The target is phosphoribosyl-AMP cyclohydrolase.

Target sequence: MKDWLDEIHWNSDGLVPAIAQDRKTGRVLMMAWMNREALSLTASENRAIYWSRSRGKLWRKGEESGHVQKLHELRLDCDADVIILMVEQIGGIACHTGRESCFYRVYEQSGWKTVDPVLKDPDAIYPAGH

Starting binder: GPFYMEALKDFDPPMQQQTREIVSARTIPEQIAVTRRAMARFPNDPDLQTFGRELLQHLERNARQ

The predicted pose of the binder on its target:
């Protein structure tokens, strides 16, 4: 009974929903799926690793760019059916613009406009869970 | 492709839209509002309901602390 991975309510595809949050601001950075291997590697490598359903393989956030999501804390909700990753973006910034979201990089190359980050809002709740 | 776009390809169009709106929202209360609206619009989308439920529970708990 030492395998904490057995306590997770995996769905019929062997996956669990995962939500990444910035540890300092509480801002949701992304949502993705994790399988058992992804979650095990996330814990052992202390960085976010997800499962890509569309590619059928592990997705190591930031491995190619150096902008990894360093794991601060893994949380399992009380129903054991969602993983919360409290992370710190590594590599200076999430995007090259000094914003906390990698979405800025993607939209620049596709012709989309940069969206404002949550940190511009002075009424954002920080740090609510500490 | 771009890192962000790969993550979206795991989801159907309603969930892709919800994800874009949540990440783009400027405040935690706005993230909650976006999530609630999407769950009401697409009550039969299983991914959207799964992530929406978990996200609301998480964000609302954090907002009260």
């Amino acid at each position: 009974m030492k395998d904490w991975l057995d306590e997770i309510h995996w769905n019929s595809d062997g996956l669990v929903p995962a939500i990444a949050q910035d540890r300092k601001t509480g801002r949701v950075l992304m949502m993705a799926w994790m399988n058992r291997e992804a979650l095990s590697l996330t814990a052992s490598e202390n960085r976010a690793i997800y499962w890509s359903r569309s590619r059928g393989k592990l997705w190591r956030k930031g491995e190619e760019s150096g902008h990894v999501q360093k794991l601060h804390e893994l949380r399992l909700d009380c129903d054991a059916d969602v993983i919360i990753l409290m992370v710190e973006q590594i590599g200076g910034i999430a995007c090259h613009t000094g914003r906390e979201s990698c979405f800025y990089r993607v939209y620049e190359q596709s012709g989309w406009k940069t969206v404002d980050p949550v940190l511009k809002d002075p009424d954002a709740i920080y740090p609510a869970g500490h | 492709g771009p890192f962000y776009m790969e993550a979206l390809k795991d989801f159907d169009p309603p969930m892709q839209q919800q994800t874009r709106e949540i990440v783009s929202a400027r405040t935690i209360p706005e993230q909650i509002a976006v999530t609630r609206r999407a769950m009401a619009r697409f009550p039969n989308d299983p991914d959207l309901q799964t992530f929406g439920r978990e996200l609301l529970q998480h964000l609302e708990r954090n907002a009260r602390q």

All structures and binding effects here are computed by a model, not measured.

The first design changes binder Thr19 to Val and Gln65 to Trp. Thr19 rests against target Met31, while Gln65 has no lasting contact. Computed binding goes down sharply. The model cannot place this binder reliably, and neither replacement can be blamed separately.

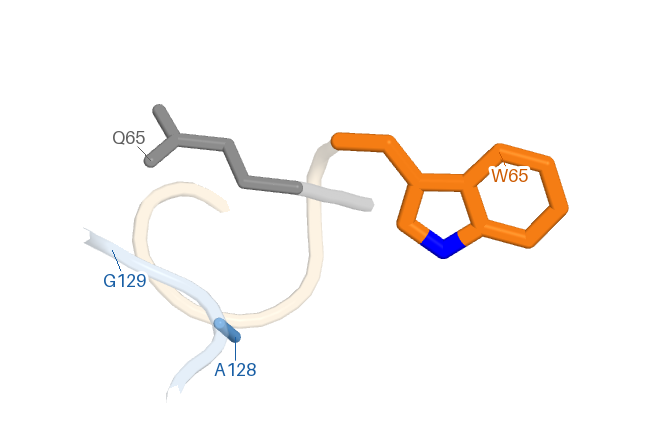
Gln65 to Trp, overlaid on the earlier pose, with the old side chain in gray, the new in orange, and target Ala128 and Gly129 in blue. Here and below, any dashes link polar atoms that lie close in one sampled model; the description keeps to bonds found in a majority of the models.

Again from the start, Leu59 to Tyr alters a helix 4 residue that grazes target Gln21 and Val28. This is predicted to be strongly deleterious. No dependable pose emerges; perhaps the ring is too bulky here.

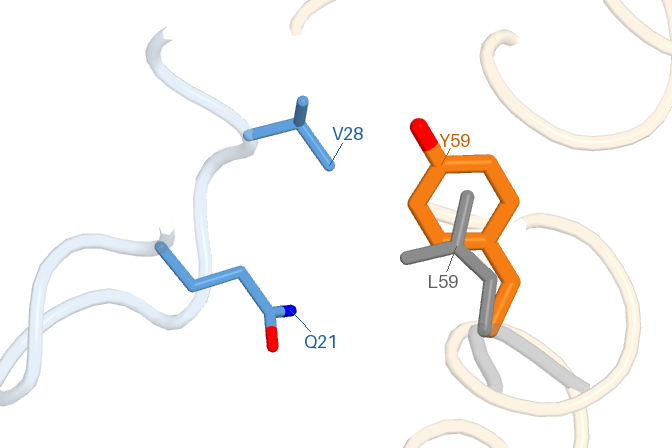
Leu59 to Tyr, overlaid on the earlier pose beside target Gln21 and Val28.

Phe3 to Val and Phe51 to Val come together. Phe3, in helix 1, touches target Lys61, and Phe51, in helix 4, covers target Pro17, Met31, Ala32 and Trp33. The design scores below the start, and its placement is uncertain. Valine may be too small for that hydrophobic patch, though the two effects cannot be separated.

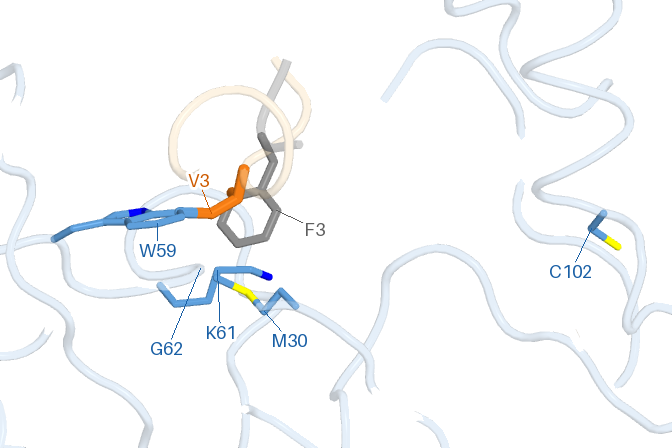
Phe3 to Val, with target Met30, Trp59 and Lys61.

Met5 to Glu changes a helix 1 position with no regular partner on the target. Predicted binding is essentially unchanged, and the start remains the running best. The binder shifts, but the glutamate also stays out of contact, which probably explains the tolerance.

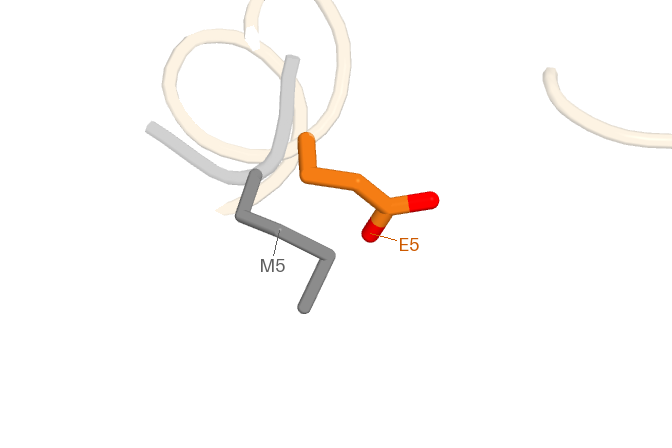
Met5 to Glu, with the old binder overlaid on the new pose and no target residue near enough to draw.

In helix 4, Gln57 to Leu replaces a residue that only brushes target Asp77 and Asp79. The replacement is predicted to be neutral and is not kept. Leucine finds no stable contact, while a shifted pose brings binder Phe3 against target His67. The glutamine apparently contributes little.

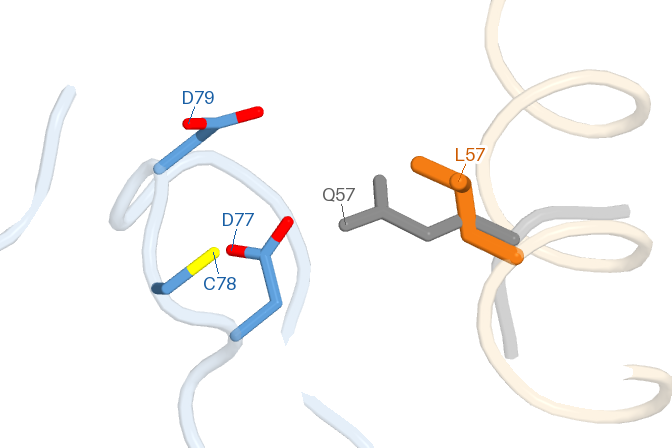
Gln57 to Leu, near target Asp77, Cys78 and Asp79.

Phe11 to Ser is paired with Phe51 to Tyr. Phe11, in the loop after helix 1, shares target Met31 and Trp33 with binder Phe51. Predicted binding is greatly reduced, leaving no trustworthy pose. Serine removes a ring and tyrosine adds a hydroxyl, and either could be costly on a nonpolar surface.

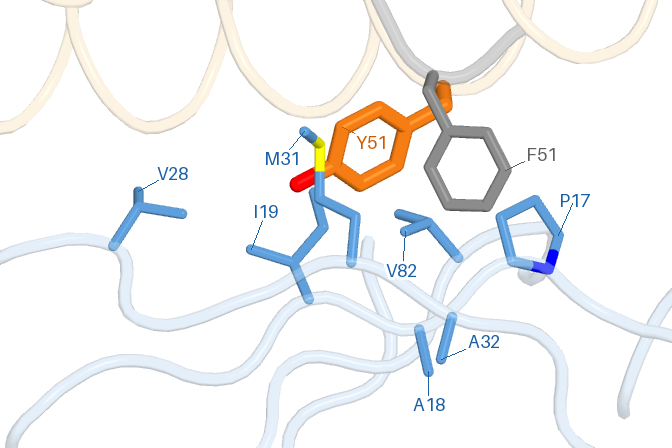
Phe51 to Tyr, overlaid on the earlier pose among target Pro17, Ile19, Met31 and Ala32.

Asp47 to Lys reverses the charge of a helix 4 residue that forms a salt bridge with target Arg53. The design scores far below the start. The model settles on no clear arrangement, but repulsion from the arginine is a plausible cause.

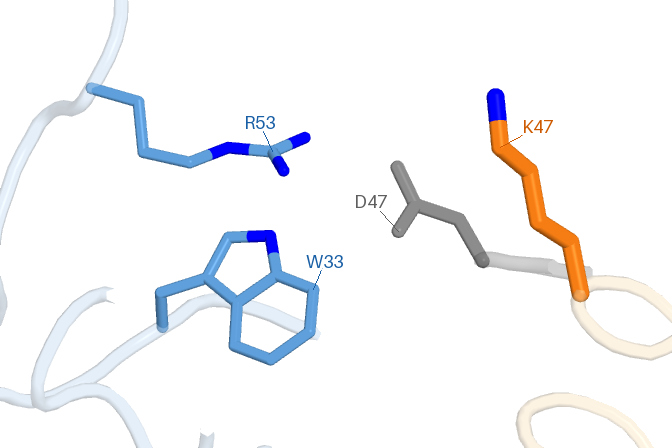
Asp47 to Lys, overlaid on the earlier pose by target Trp33 and Arg53.

Asp47 to Arg swaps the same partner of target Arg53 for a different base. Computed binding goes down steeply, again without a reliable pose. Together, the two results suggest that a long, positive side chain does not suit this position.

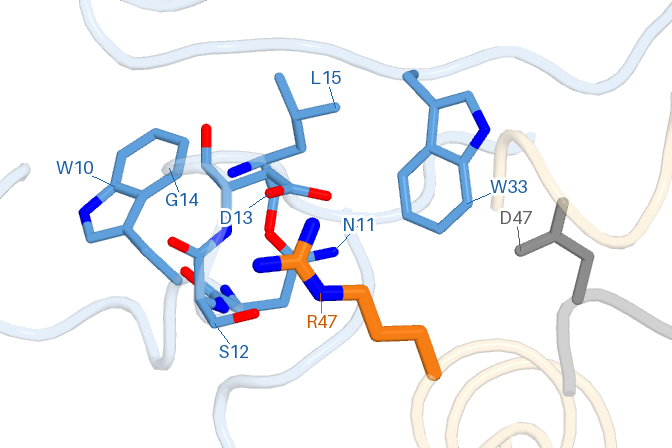
Asp47 to Arg, overlaid on the earlier pose near target Asp13, Leu15 and Trp33.

Val23 to Met lengthens a helix 2 residue whose backbone hydrogen-bonds to target Arg27. Predicted binding is reduced. Methionine keeps that bond and reaches target Leu29, but the pose moves and binder Lys9 ends up near target Arg55. Those like charges may outweigh the added packing.

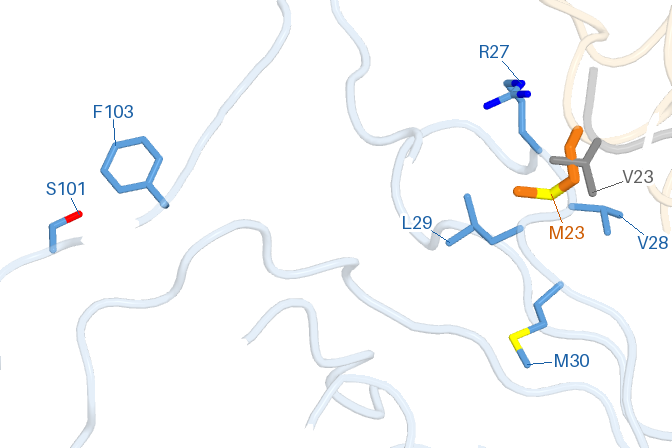
Val23 to Met, with target Arg27, Val28, Leu29 and Met30.

Back in helix 1, Glu6 to Lys changes a residue lying against target Arg55. The replacement is predicted to be highly deleterious. There is no firm pose to inspect, though trading an acid for a base beside an arginine probably introduces repulsion.

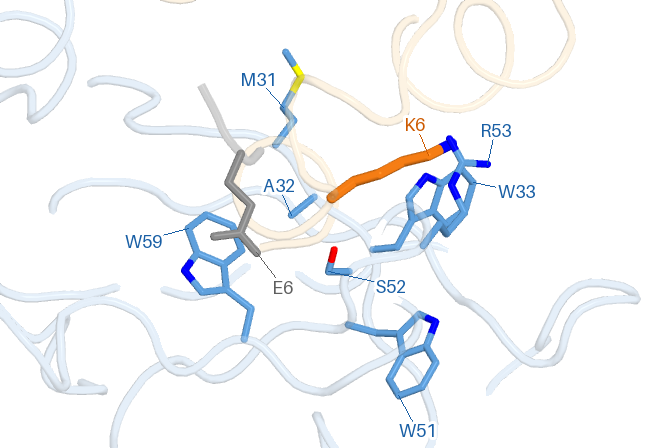
Glu6 to Lys, overlaid on the earlier pose near target Trp51, Ser52, Arg53 and Trp59.

Phe11 to Trp enlarges the ring that sits on target Met31 and Trp33. This design scores far below the start and cannot be placed with confidence. Being aromatic seems insufficient here, and the larger indole may simply not fit.

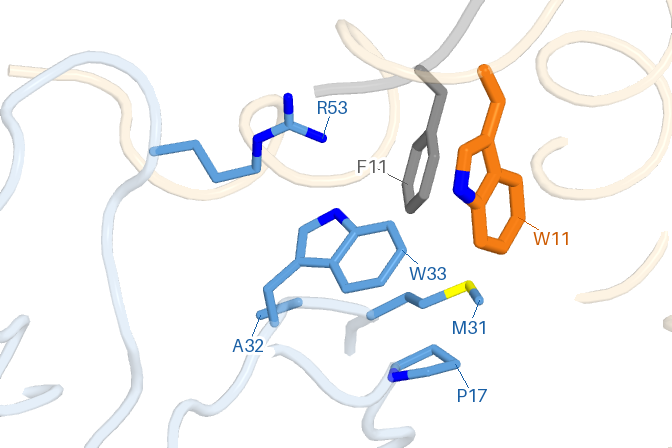
Phe11 to Trp, with target Pro17, Met31, Ala32 and Trp33.

Phe3 to Pro removes the ring touching target Lys61, near the beginning of helix 1. Computed binding goes up markedly, making this the running best. The binder repositions so that Pro3 meets target Gln89, Tyr4 meets target Met30, and Val23 meets target Leu29. Meanwhile, binder Gln31 leaves target Val28, and binder Arg26 approaches the like-charged target Arg27. Proline often suits the first turn of a helix, so the gain may come from how it seats helix 1. The earlier valine here came with a second replacement, so it cannot tell us whether a smaller residue alone would do.

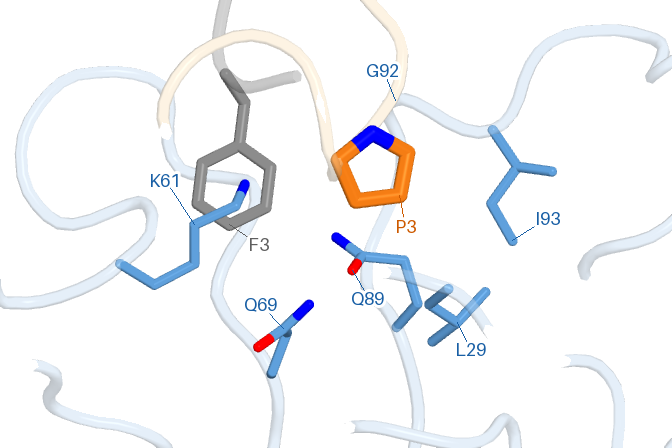
Phe3 to Pro, with the old binder overlaid on the new pose near target Leu29, Lys61 and Gln89.

With Pro3 carried forward, Tyr4 to Met replaces the ring now resting on target Met30. Predicted binding is much reduced. Methionine holds no lasting contact, and binder Pro3 moves from target Gln89 to Lys61. Binder Ala25 gains a backbone hydrogen bond to target Arg27, and binder Gln31 returns to target Val28, but these apparently cannot make up for the tyrosine's packing.

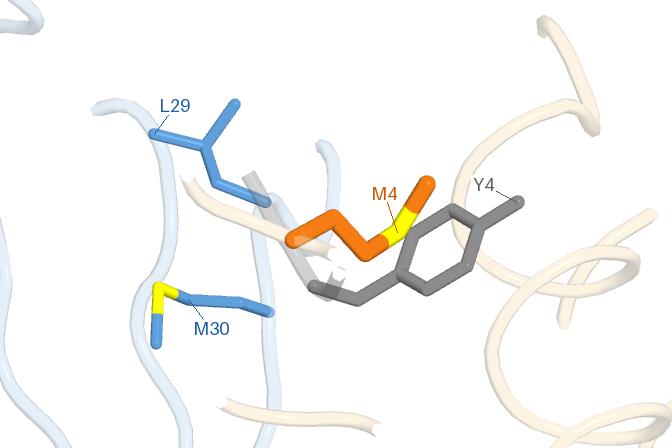
Tyr4 to Met, beside target Leu29 and Met30.

Gln18 to Phe and Ser24 to Ala are both made in helix 2 of the Pro3 design. Gln18 has no consistent contact, and Ser24 just skims target Arg27. The pair is predicted to be beneficial, and both join the running best. Phe18 settles on target Met31 as binder Ile22 leaves it, Ala24 still only skims the arginine, and binder Gln31 hydrogen-bonds to the backbone of target Gly26. Aromatic rings pack well against methionine, which could explain the gain, but this design does not separate the two replacements.

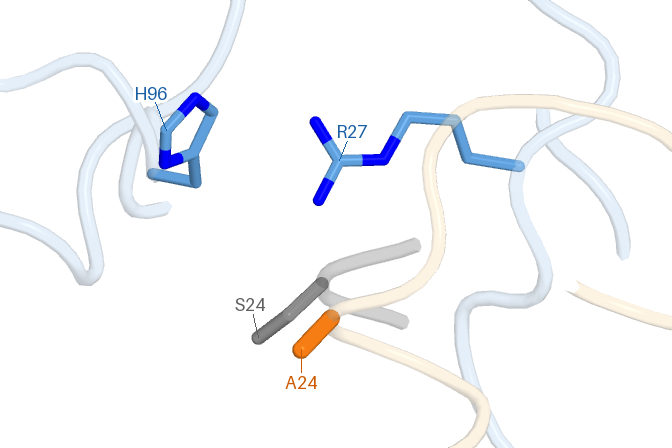
Ser24 to Ala, with target Arg27 and His96.

Phe18 to Leu exchanges that ring on target Met31 for an aliphatic side chain. The design scores far below the running best. Leucine hardly reaches the methionine, and binder Gln31 loses its hydrogen bond, although binder Thr19 and His58 gain packing on target Met31 and Gln21, respectively. This suggests that position 18 needs phenylalanine's reach and flat face as well as its hydrophobicity.

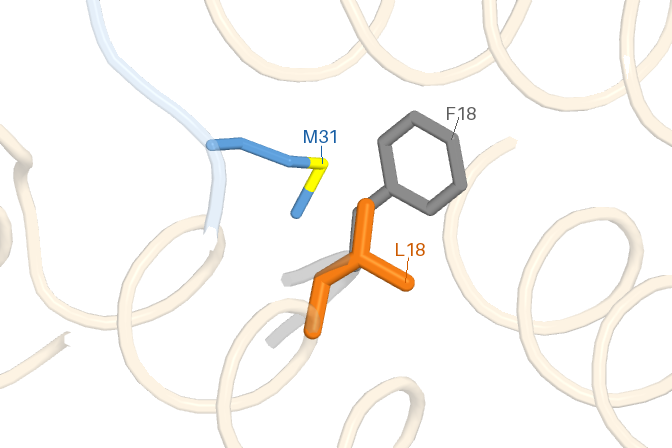
Phe18 to Leu, next to target Met31.

With Phe18 retained, Glu54 to Gly removes a helix 4 side chain that presses on target Asp81 and Val82 and holds its charge near target Asp77 and Asp81. Predicted binding is improved, and the replacement is kept. Glycine lies only lightly against target Asp77, Val82 and Ile84, so relief of charge repulsion is the likely reason. Elsewhere, binder Ile22 regains target Met31, and binder Phe51 reaches target Ile19. Binder Pro3 leaves target Gln89, and binder Asp10 loses one hydrogen bond to target Arg53. Binder Asp47 trades its salt bridge for packing on target Trp33, so that bridge appears dispensable here.

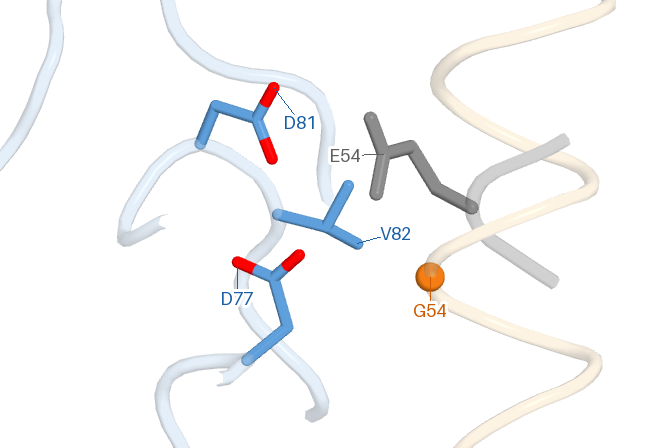
Glu54 to Gly, with target Asp77, Asp81 and Val82.

The best design overall carries Phe3 to Pro, Gln18 to Phe, Ser24 to Ala and Glu54 to Gly, and its predicted binding is greatly improved over the start.

Final binder: GPPYMEALKDFDPPMQQFTREIVAARTIPEQIAVTRRAMARFPNDPDLQTFGRGLLQHLERNARQ

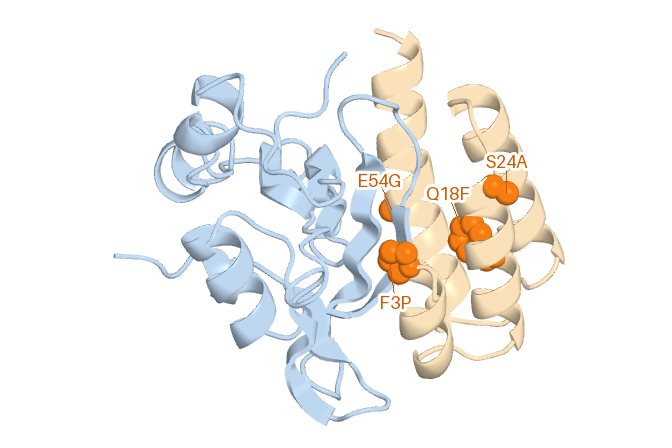
The whole final complex, with the target in pale blue, the binder in pale orange, and side chains that differ from the start as orange spheres.

For this target, the predictions favor hydrophobic coverage of the strand surface around its Met31 and Trp33. Binder Phe11, Phe18 and Phe51 carry that coverage, supported by Met15, Ile22 and Leu55, while binder Tyr4 covers target Met30. Shape seems to matter: phenylalanine is preferred to tryptophan at 11 and to leucine at 18, and tyrosine to methionine at 4. Phe51 looks worth keeping too, though it is only ever replaced alongside another residue. Proline is favored at binder position 3, and an acid is a tolerated option at the noncontacting position 5.

Around that center, the predictions favor respecting the target's charges. Binder Glu6, Asp10 and Asp47 lie near the basic target loop holding Arg53 and Arg55. In the final design, Glu6 forms a salt bridge with that loop and Asp10 hydrogen-bonds to it. At the target's acidic loop, from Asp77 to Asp81, binder Arg53 supplies salt bridges, and glycine is preferred to glutamate at binder position 54. The binder replacements to avoid are positive residues at 6 or 47, loss of the rings at 4 or 18, and the extra bulk of tryptophan at 11, methionine at 23 or tyrosine at 59.